Side-chain swaps in an antibody Fv against a fungal RING domain

The target, a RING-type domain-containing protein from Agaricomycetes incertae sedis: MVQDILGPASPGAQGGAAPAGGADDEAATALQGRIEMQRRRVTKDGRVKLKLTLLGAVVDKCGICLSQFKDRDEAMLGPKCQHAYHDRCLRRWLAMNRTCPICREALSLGEE

The starting Fv, with heavy (HC) and light (LC) chains each numbered sequentially: VH: EVKLVESEGGLVQPGSSMKFSCTASGFTFSDYWMAWVRQVPGKGLEWVANINPNSSIIDYLDSLKSRFIISRDNAKNILYLQMSSLKSEDTATYYCARLNFEQDLLYWGQGTTLTVSS VL: DIVMTQSQKFMSTSVGDRVSVTCKASQNIDDFLAWYQQKPGQSPKALIYSATTRNSGVPDRFTGSGSGTDFTLTINNVQSEDLAYFCQQGLGFRYTFGGGTKLEIK

Predicted structure:
């Protein structure tokens, strides 16, 4: 459910666009992306280290199910807190909750 | 084989406390969300509580929140339900359940019966 | 709370028949719906998840359909072991269940 709703969608009822954001307590919109596995060379031993990123942030496990992300998983990132979740896990959570599961800051899905 | 075995049920008086345990085997217990679900005679199934793998997310049916406590011991592979101030309406078969997050499913234990009567 | 309604508590049928069990959610739950089978004296067993996807090992005579608020479990070639079926939703990880539909096999 999208939190940043300009009231009950009274089209033409607003005497100017009512801004949806700008207050400290406004819900940030979760950023959707896909997990990327990146290889990193290690010159000392010749080993390759792997890291997982989501929209450039280094990630490891879903903050809801606590399973490690796999390459190409669909996932979401809290834009301020950078807590990361599987797409389907966070959608299930946010259907009934308007907060990040870990830090409890306001969090919402965007336009569906 | 995945197994969830609830501790023995019983007959207790109203106002009593009781604790159920659920012993898990056949899977890595510490990787899974767990839940309790009860079936009240003459009524349907009712979710009681759930808990994620590291106990950082715990939730309850609102009407039970003040009297029931879910917990887990990952070293022993045991899920618990502590019930206090029991009422006759708590009479039910209680199921331990494992949540599979990728499939959105519950896998159920064998069930144990609590009877609360005066 | 999201109320799950199975309007048919009992359905009479015969071995070999095709039956449809329905489940209605009080609000949109997208495809976050599961179906379970429960036989007398046994724990529930998962049949369908995500409204339409069969769980591993479930015969293809079980088919799930629907999304949103209206969901159907279709059982082809009913067998004498097919007894009770209920639906489940779990948005917010707060589960609610249908009241169940029991097949009476003749």
């Amino acid at each position: 459910m999208v939190q940043d709703i300009l009231g009950p969608a009274s089209p033409g009822a607003q005497g100017g666009a009512a801004p949806a954001g700008g207050a400290d307590d406004e819900a940030a919109t979760a950023l959707q992306g896909r997990i990327e596995m990146q290889r990193r060379r290690v010159t000392k031993d010749g080993r390759v280290k792997l890291k997982l990123t989501l929209l450039g942030a280094v990630v490891d496990k879903c903050g809801i199910c606590l399973s490690q992300f796999k390459d190409r998983d669909e996932a979401m990132l809290g834009p301020k807190c950078q807590h990361a979740y599987h797409d389907r896990c966070l959608r299930r959570w946010l259907a009934m909750n308007r907060t990040c599961p870990i830090c409890r800051e306001a969090l919402s899905l965007g336009e569906e | 084989e995945v197994k969830l075995v609830e501790s023995e049920g019983g007959l207790v008086q109203p106002g009593s406390s009781m604790k159920f345990s659920c012993t898990a085997s056949g899977f890595t217990f510490s990787d899974y969300w767990m839940a309790w679900v009860r079936q009240v005679p003459g009524k349907g199934l009712e979710w009681v509580a759930n808990i994620n793998p590291n106990s950082s997310i715990i939730d309850y049916l609102d009407s039970l929140k003040s009297r029931f406590i879910i917990s887990r011991d990952n070293a022993k592979n045991i899920l618990y339900l502590q019930m206090s101030s029991l009422k006759s309406e708590d009479t039910a078969t209680y199921y331990c359940a494992r949540l599979n997050f990728e499939q959105d499913l519950l896998y159920w234990g064998q069930g144990t019966t609590l009877t609360v009567s005066s | 709370d999201i109320v799950m309604t199975q309007s048919q508590k009992f359905m009479s049928t015969s071995v070999g028949d095709r039956v449809s069990v329905t489940c209605k959610a009080s609000q949109n739950i997208d495809d976050f719906l599961a179906w379970y089978q429960q036989k007398p004296g046994q724990s529930p067993k998962a049949l369908i998840y995500s409204a339409t996807t069969r769980n591993s090992g479930v015969p293809d005579r079980f088919t799930g359909s629907g999304s949103g608020t209206d969901f159907t479990l279709t059982i082809n070639n009913v067998q004498s072991e097919d007894l009770a079926y209920f639906c489940q939703q779990g948005l917010g990880f707060r589960y609610t269940f249908g009241g169940g539909t029991k097949l009476e096999i003749k």

The site combines a target loop carrying Ile64, Cys65 and Leu66 with a helical stretch bearing Arg88, Arg92 and Trp93. Binder residues are marked HC or LC; unmarked residues are the target's. All structures and outcomes are computed from modelled interfaces, not measured. Each mutant is compared with the reference, the best design so far.

1. How does LC L91P/F93L fare? It ranks far lower, with no reliable binding mode. In the reference, LC Leu91 rests against Arg92 and Ala95, and LC Phe93 against Ile64, Arg92 and Trp93. Proline restricts the backbone and may distort this loop, though the swaps are not tested separately.

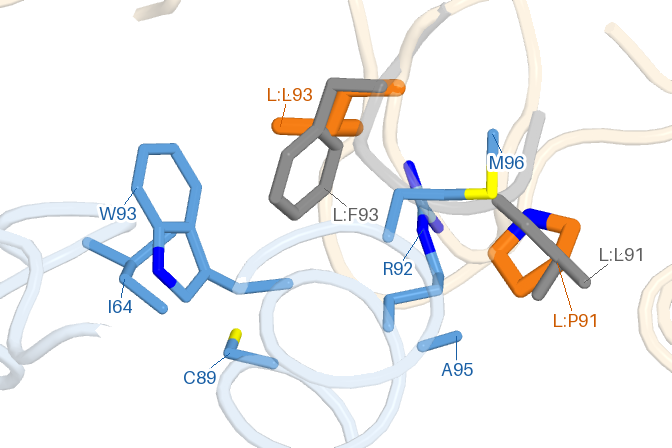
LC L91P/F93L near Ile64, Arg92, Trp93 and Ala95, with old side chains gray, new ones orange and target residues blue. Throughout, dashed lines are the polar contacts of just the one model drawn; the text goes by what most predictions agree on, which may be fewer bonds.

2. What comes of HC D104Q with LC D31I/S50K/G90D? Predicted affinity falls sharply, and the model cannot place the Fv with confidence. HC Asp104 forms salt bridges with Arg88 and Arg92 in the reference, and LC Asp31 with Arg88. Removing both charges while adding a lysine near Arg88 plausibly suits this basic patch poorly.

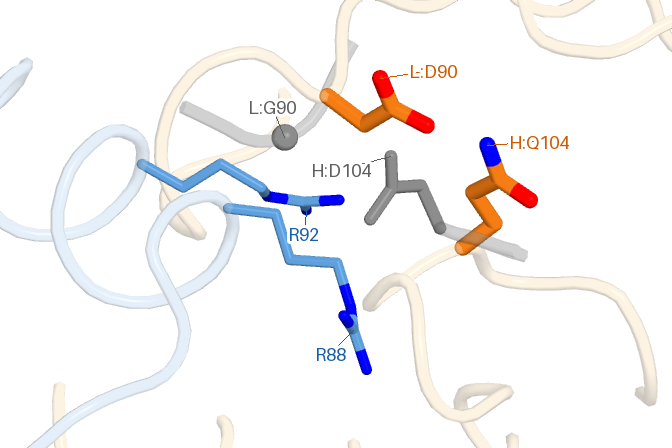
HC D104Q and LC G90D with Arg88 and Arg92.

3. Where does HC N52Q/S56I rank? Higher, and it becomes the reference. HC Asn52 only grazes Ile64, whereas the longer glutamine hydrogen-bonds to the backbone of Gly63 and Ile64 and lies against Leu66. HC position 56 has no steady contact either way, so the glutamine's reach is the likelier cause. The pose shifts, giving up a salt bridge between HC Glu102 and Lys70.

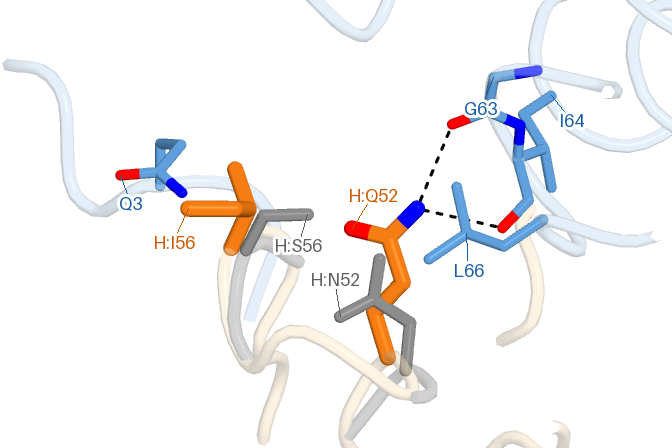
HC N52Q/S56I with Gly63, Ile64 and Leu66.

4. What does HC F101L with LC L91F do? The mutant scores far below the reference. HC Phe101 covers Ile64, Cys65 and Cys89, but leucine reaches only Cys65. LC Phe91 keeps Ala95 and loses Arg92, and the shifted pose breaks the hydrogen bond from LC Tyr95 to Arg92. Thinner contact on both parts of the site probably explains the drop.

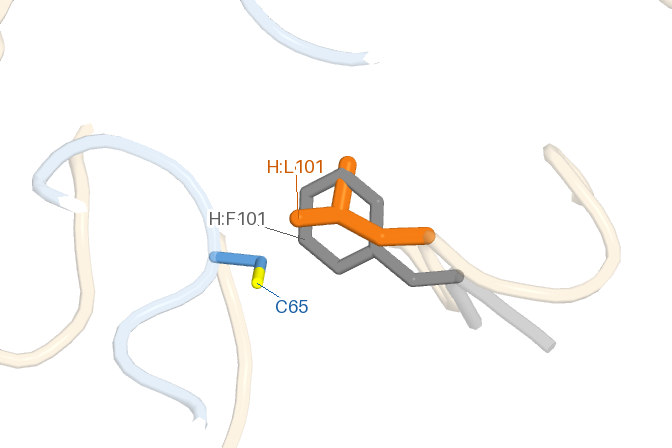
HC F101L beside Cys65.

5. How does HC N54L/I57V with LC G92E/F93M compare? It underperforms badly in silico, with no dependable pose. The swaps alter HC Asn54 against Leu66, HC Ile57 and LC Phe93 against Trp93, and LC Gly92, whose backbone hydrogen-bonds to that of Arg92. A side chain replacing glycine may disturb this close approach.

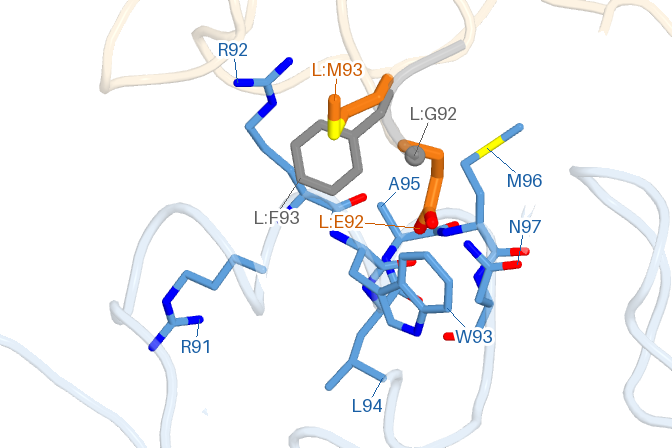
LC G92E/F93M near Arg92, Trp93 and Met96.

6. What about HC N54F/I56T with LC L91E/F93L? It comes out far behind in the prediction, and its placement is uncertain. Glutamate puts a charge where LC Leu91 makes nonpolar contact with Arg92 and Ala95, while HC Phe54 adds bulk beside Leu66. Either could be costly.

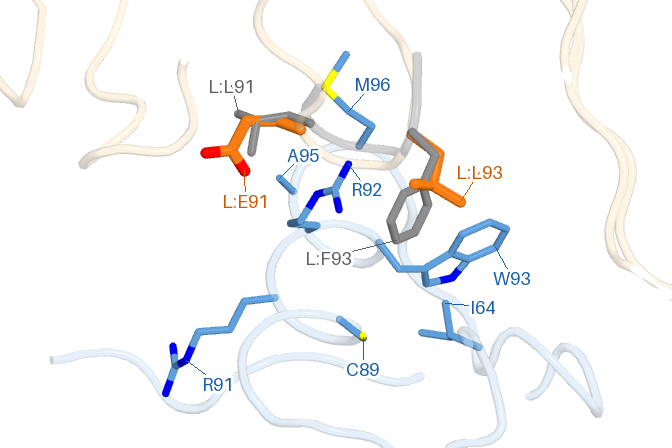
LC L91E/F93L near Arg92, Trp93 and Ala95.

7. What follows from HC D31L/I58M with LC F32Y/G92W? Predicted affinity falls steeply, and no trustworthy pose emerges. The HC positions make little or no contact, but LC Phe32 lies against Arg88 and Arg92. Tyrosine adds a hydroxyl there, and tryptophan may crowd the backbone pairing at LC Gly92.

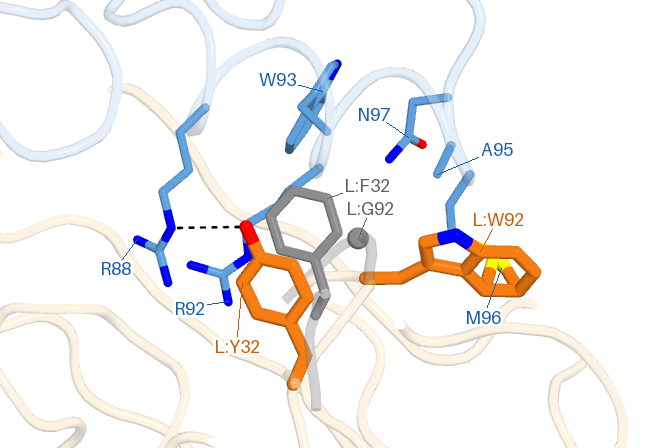
LC G92W/F32Y near Arg88, Arg92 and Trp93.

8. How does LC F93P/Y95E perform? It ranks lower. LC Glu95 turns a hydrogen bond to Arg92 into a salt bridge, but LC Pro93 meets Met96 in place of Ile64, Arg92 and Trp93. As the pose shifts, HC Phe101 leaves Cys65, while it and HC Glu102 gain backbone hydrogen bonds to the arginines. The polar gains apparently do not repay the lost packing.

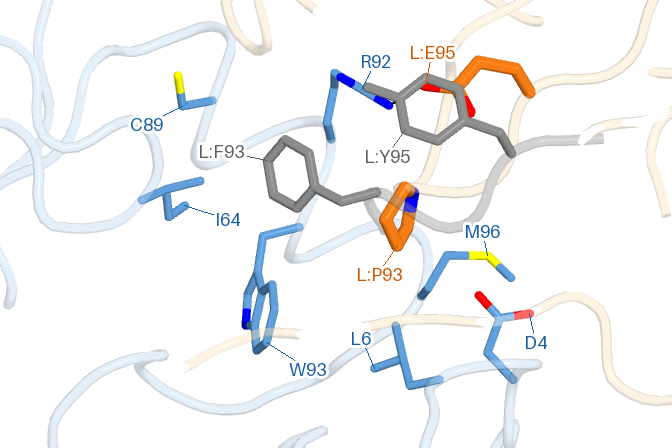
LC F93P/Y95E with Ile64, Arg92, Trp93 and Met96.

9. Where does HC N50I/I58W with LC F32Y/R94F land? Far below the reference in the prediction, without a credible pose. Only LC Phe32 has steady target contacts to lose, and its swap to tyrosine recurs from mutant 7. That casts suspicion on it, but the contacts do not settle the cause.

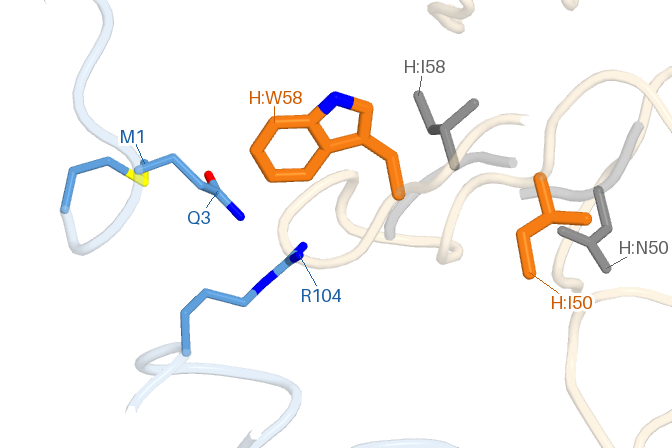
HC I58W/N50I with Met1, Gln3 and Arg104.

10. What is the effect of HC I57F with LC F93M? The mutant underperforms in silico. HC Phe57 retains Trp93 and adds Gly12, and HC Phe101 gains a backbone hydrogen bond to Arg92 in a shifted pose. However, LC Met93 loses Ile64 and only brushes Arg92 and Trp93, perhaps leaving a nonpolar gap that nothing else fills.

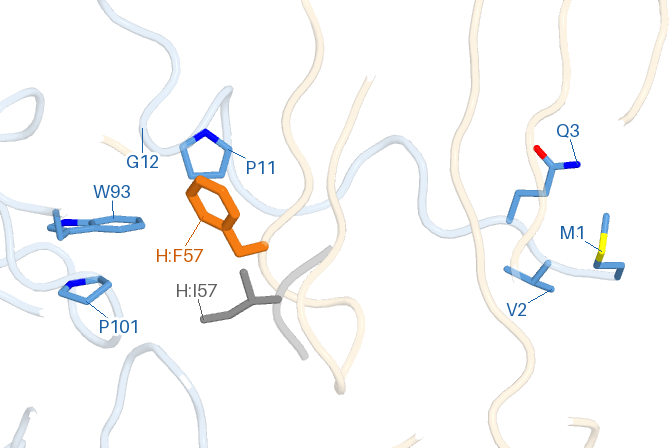
HC I57F near Gly12, Trp93 and Pro101.

11. How does HC I56Y/I57S/D59F with LC G92N do? It scores far below the reference, with no convincing placement. HC positions 56 and 59 have no steady contacts beforehand. Serine removes the nonpolar bulk that HC Ile57 sets against Trp93, and asparagine may upset the LC Gly92 backbone bond.

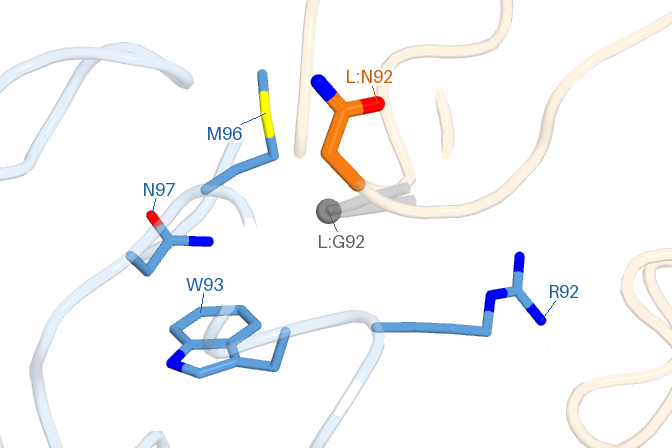
LC G92N near Arg92, Trp93, Met96 and Asn97.

12. What happens with HC D59M/Q103F and LC F93L/R94T? Predicted affinity rises, making this the reference. Both HC positions previously lack steady contact. Now HC Met59 meets Trp93, and HC Phe103 takes over Ile64, Cys65 and Cys89 from HC Phe101. The pose shifts, and HC Glu102 gains a backbone hydrogen bond to Arg92. LC Leu93 keeps only Arg92, and LC position 94 stays clear of the target. The new hydrophobic contacts may offset the smaller LC residue, which also appears in mutants 1 and 6.

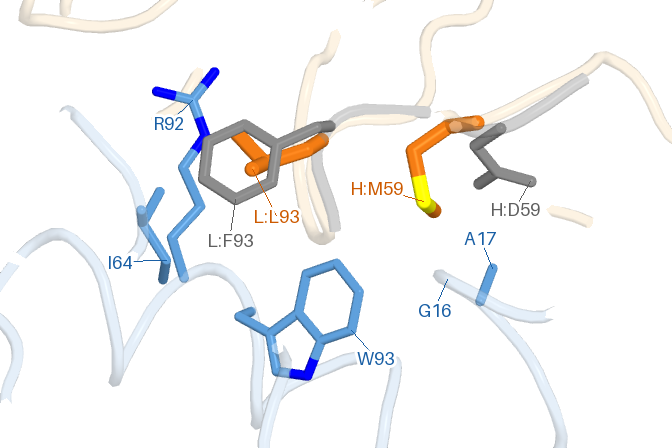
LC F93L and HC D59M with Ile64, Arg92 and Trp93.

13. How does HC P53L/N54S/D104S with LC G90V rank? Far lower, and the pose is unresolved. HC Asp104 no longer has a steady contact to lose. HC Pro53 and HC Asn54, however, rest on Leu66, and LC Gly90 makes a backbone hydrogen bond to Arg92. Replacing the proline or glycine could reshape either loop.

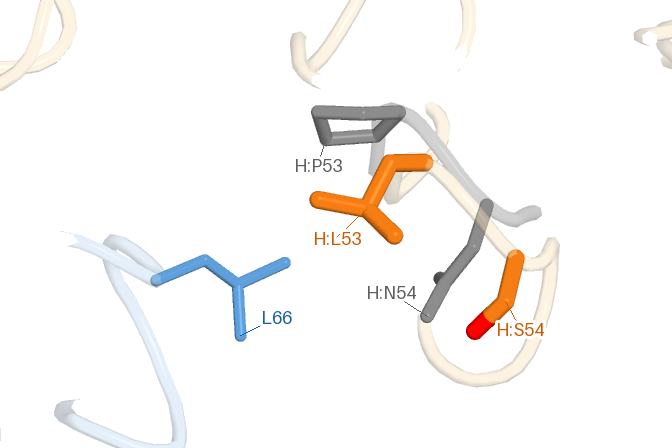
HC P53L/N54S beside Leu66.

14. What does HC I57L with LC Y95F bring? It outperforms the reference in silico and replaces it. HC Ile57 by now touches Ile64, Trp93 and Pro101, whereas leucine keeps only Trp93. LC Phe95 gives up tyrosine's faint contact with Arg92. These local losses do not explain the gain, which may come from the shifted pose: HC Phe101 meets Ser67, HC Glu102 meets Arg88 and HC Phe103 meets Arg92.

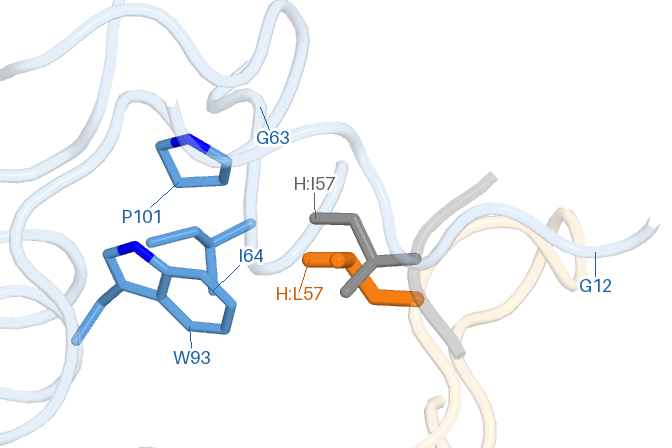
HC I57L with Ile64, Trp93 and Pro101.

15. How does LC L91I/G92N fare? It comes out behind in the prediction. LC Leu91 spans Ala95 and Met96, but isoleucine holds only Ala95. LC Asn92 touches Met96 and hydrogen-bonds to Asn97, yet forfeits the backbone bond to Arg92. In the shifted pose, HC Trp33 gains Cys65 and LC Ile2 loses Met96. The new contacts seem a poor exchange for the old.

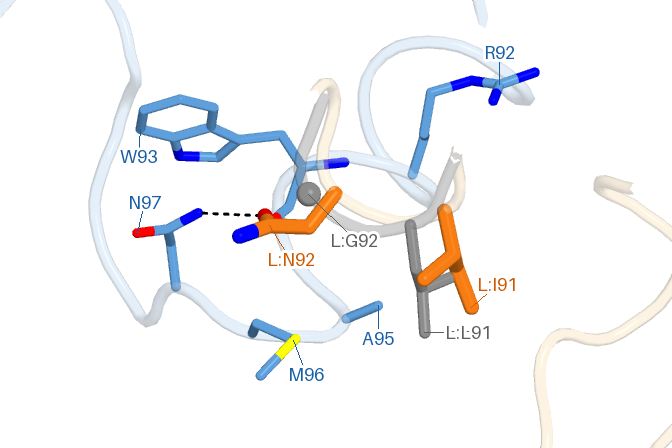
LC G92N/L91I with Arg92, Ala95, Met96 and Asn97.

The best design is mutant 14, which carries HC N52Q/S56I/I57L/D59M/Q103F and LC F93L/R94T/Y95F. It ranks far above the start, with a confidently predicted interface.

Its sequence: VH: EVKLVESEGGLVQPGSSMKFSCTASGFTFSDYWMAWVRQVPGKGLEWVANIQPNSILIMYLDSLKSRFIISRDNAKNILYLQMSSLKSEDTATYYCARLNFEFDLLYWGQGTTLTVSS VL: DIVMTQSQKFMSTSVGDRVSVTCKASQNIDDFLAWYQQKPGQSPKALIYSATTRNSGVPDRFTGSGSGTDFTLTINNVQSEDLAYFCQQGLGLTFTFGGGTKLEIK

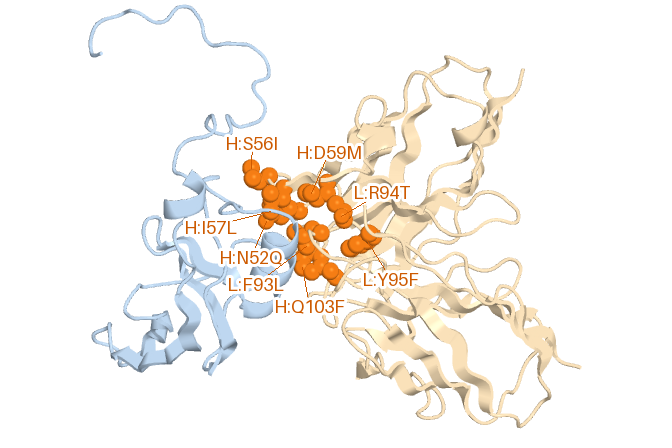
The final complex, with the target pale blue, the binder pale orange and side chains that differ from the start as orange spheres.

On the target loop, the predictions favor HC Trp33 and HC Gln52 for hydrogen bonds to exposed backbone, HC Pro53 and HC Asn54 against Leu66, and an aromatic ring over Ile64 and Cys65, supplied by HC Phe103. Around Trp93 they favor flexible hydrophobic side chains: HC Leu57, HC Met59 and LC Leu93.

At Arg88 they favor acidic partners, LC Asp31 and HC Glu102, with a hydrogen bond from LC Ser50. Arg92 takes backbone hydrogen bonds from HC Glu102, LC Gly90 and LC Gly92, plus aromatic cover from LC Phe32 and HC Phe103. Leucine at LC position 91 suits Ala95 and Met96.

The predictions argue against stripping acidic residues from around Arg88, thinning nonpolar contact without replacing it, or changing HC Asn54, LC Phe32 or the LC Gly90–Leu91–Gly92 stretch. Every mutant altering those residues ranks lower, although each carries several swaps, so individual blame remains an inference.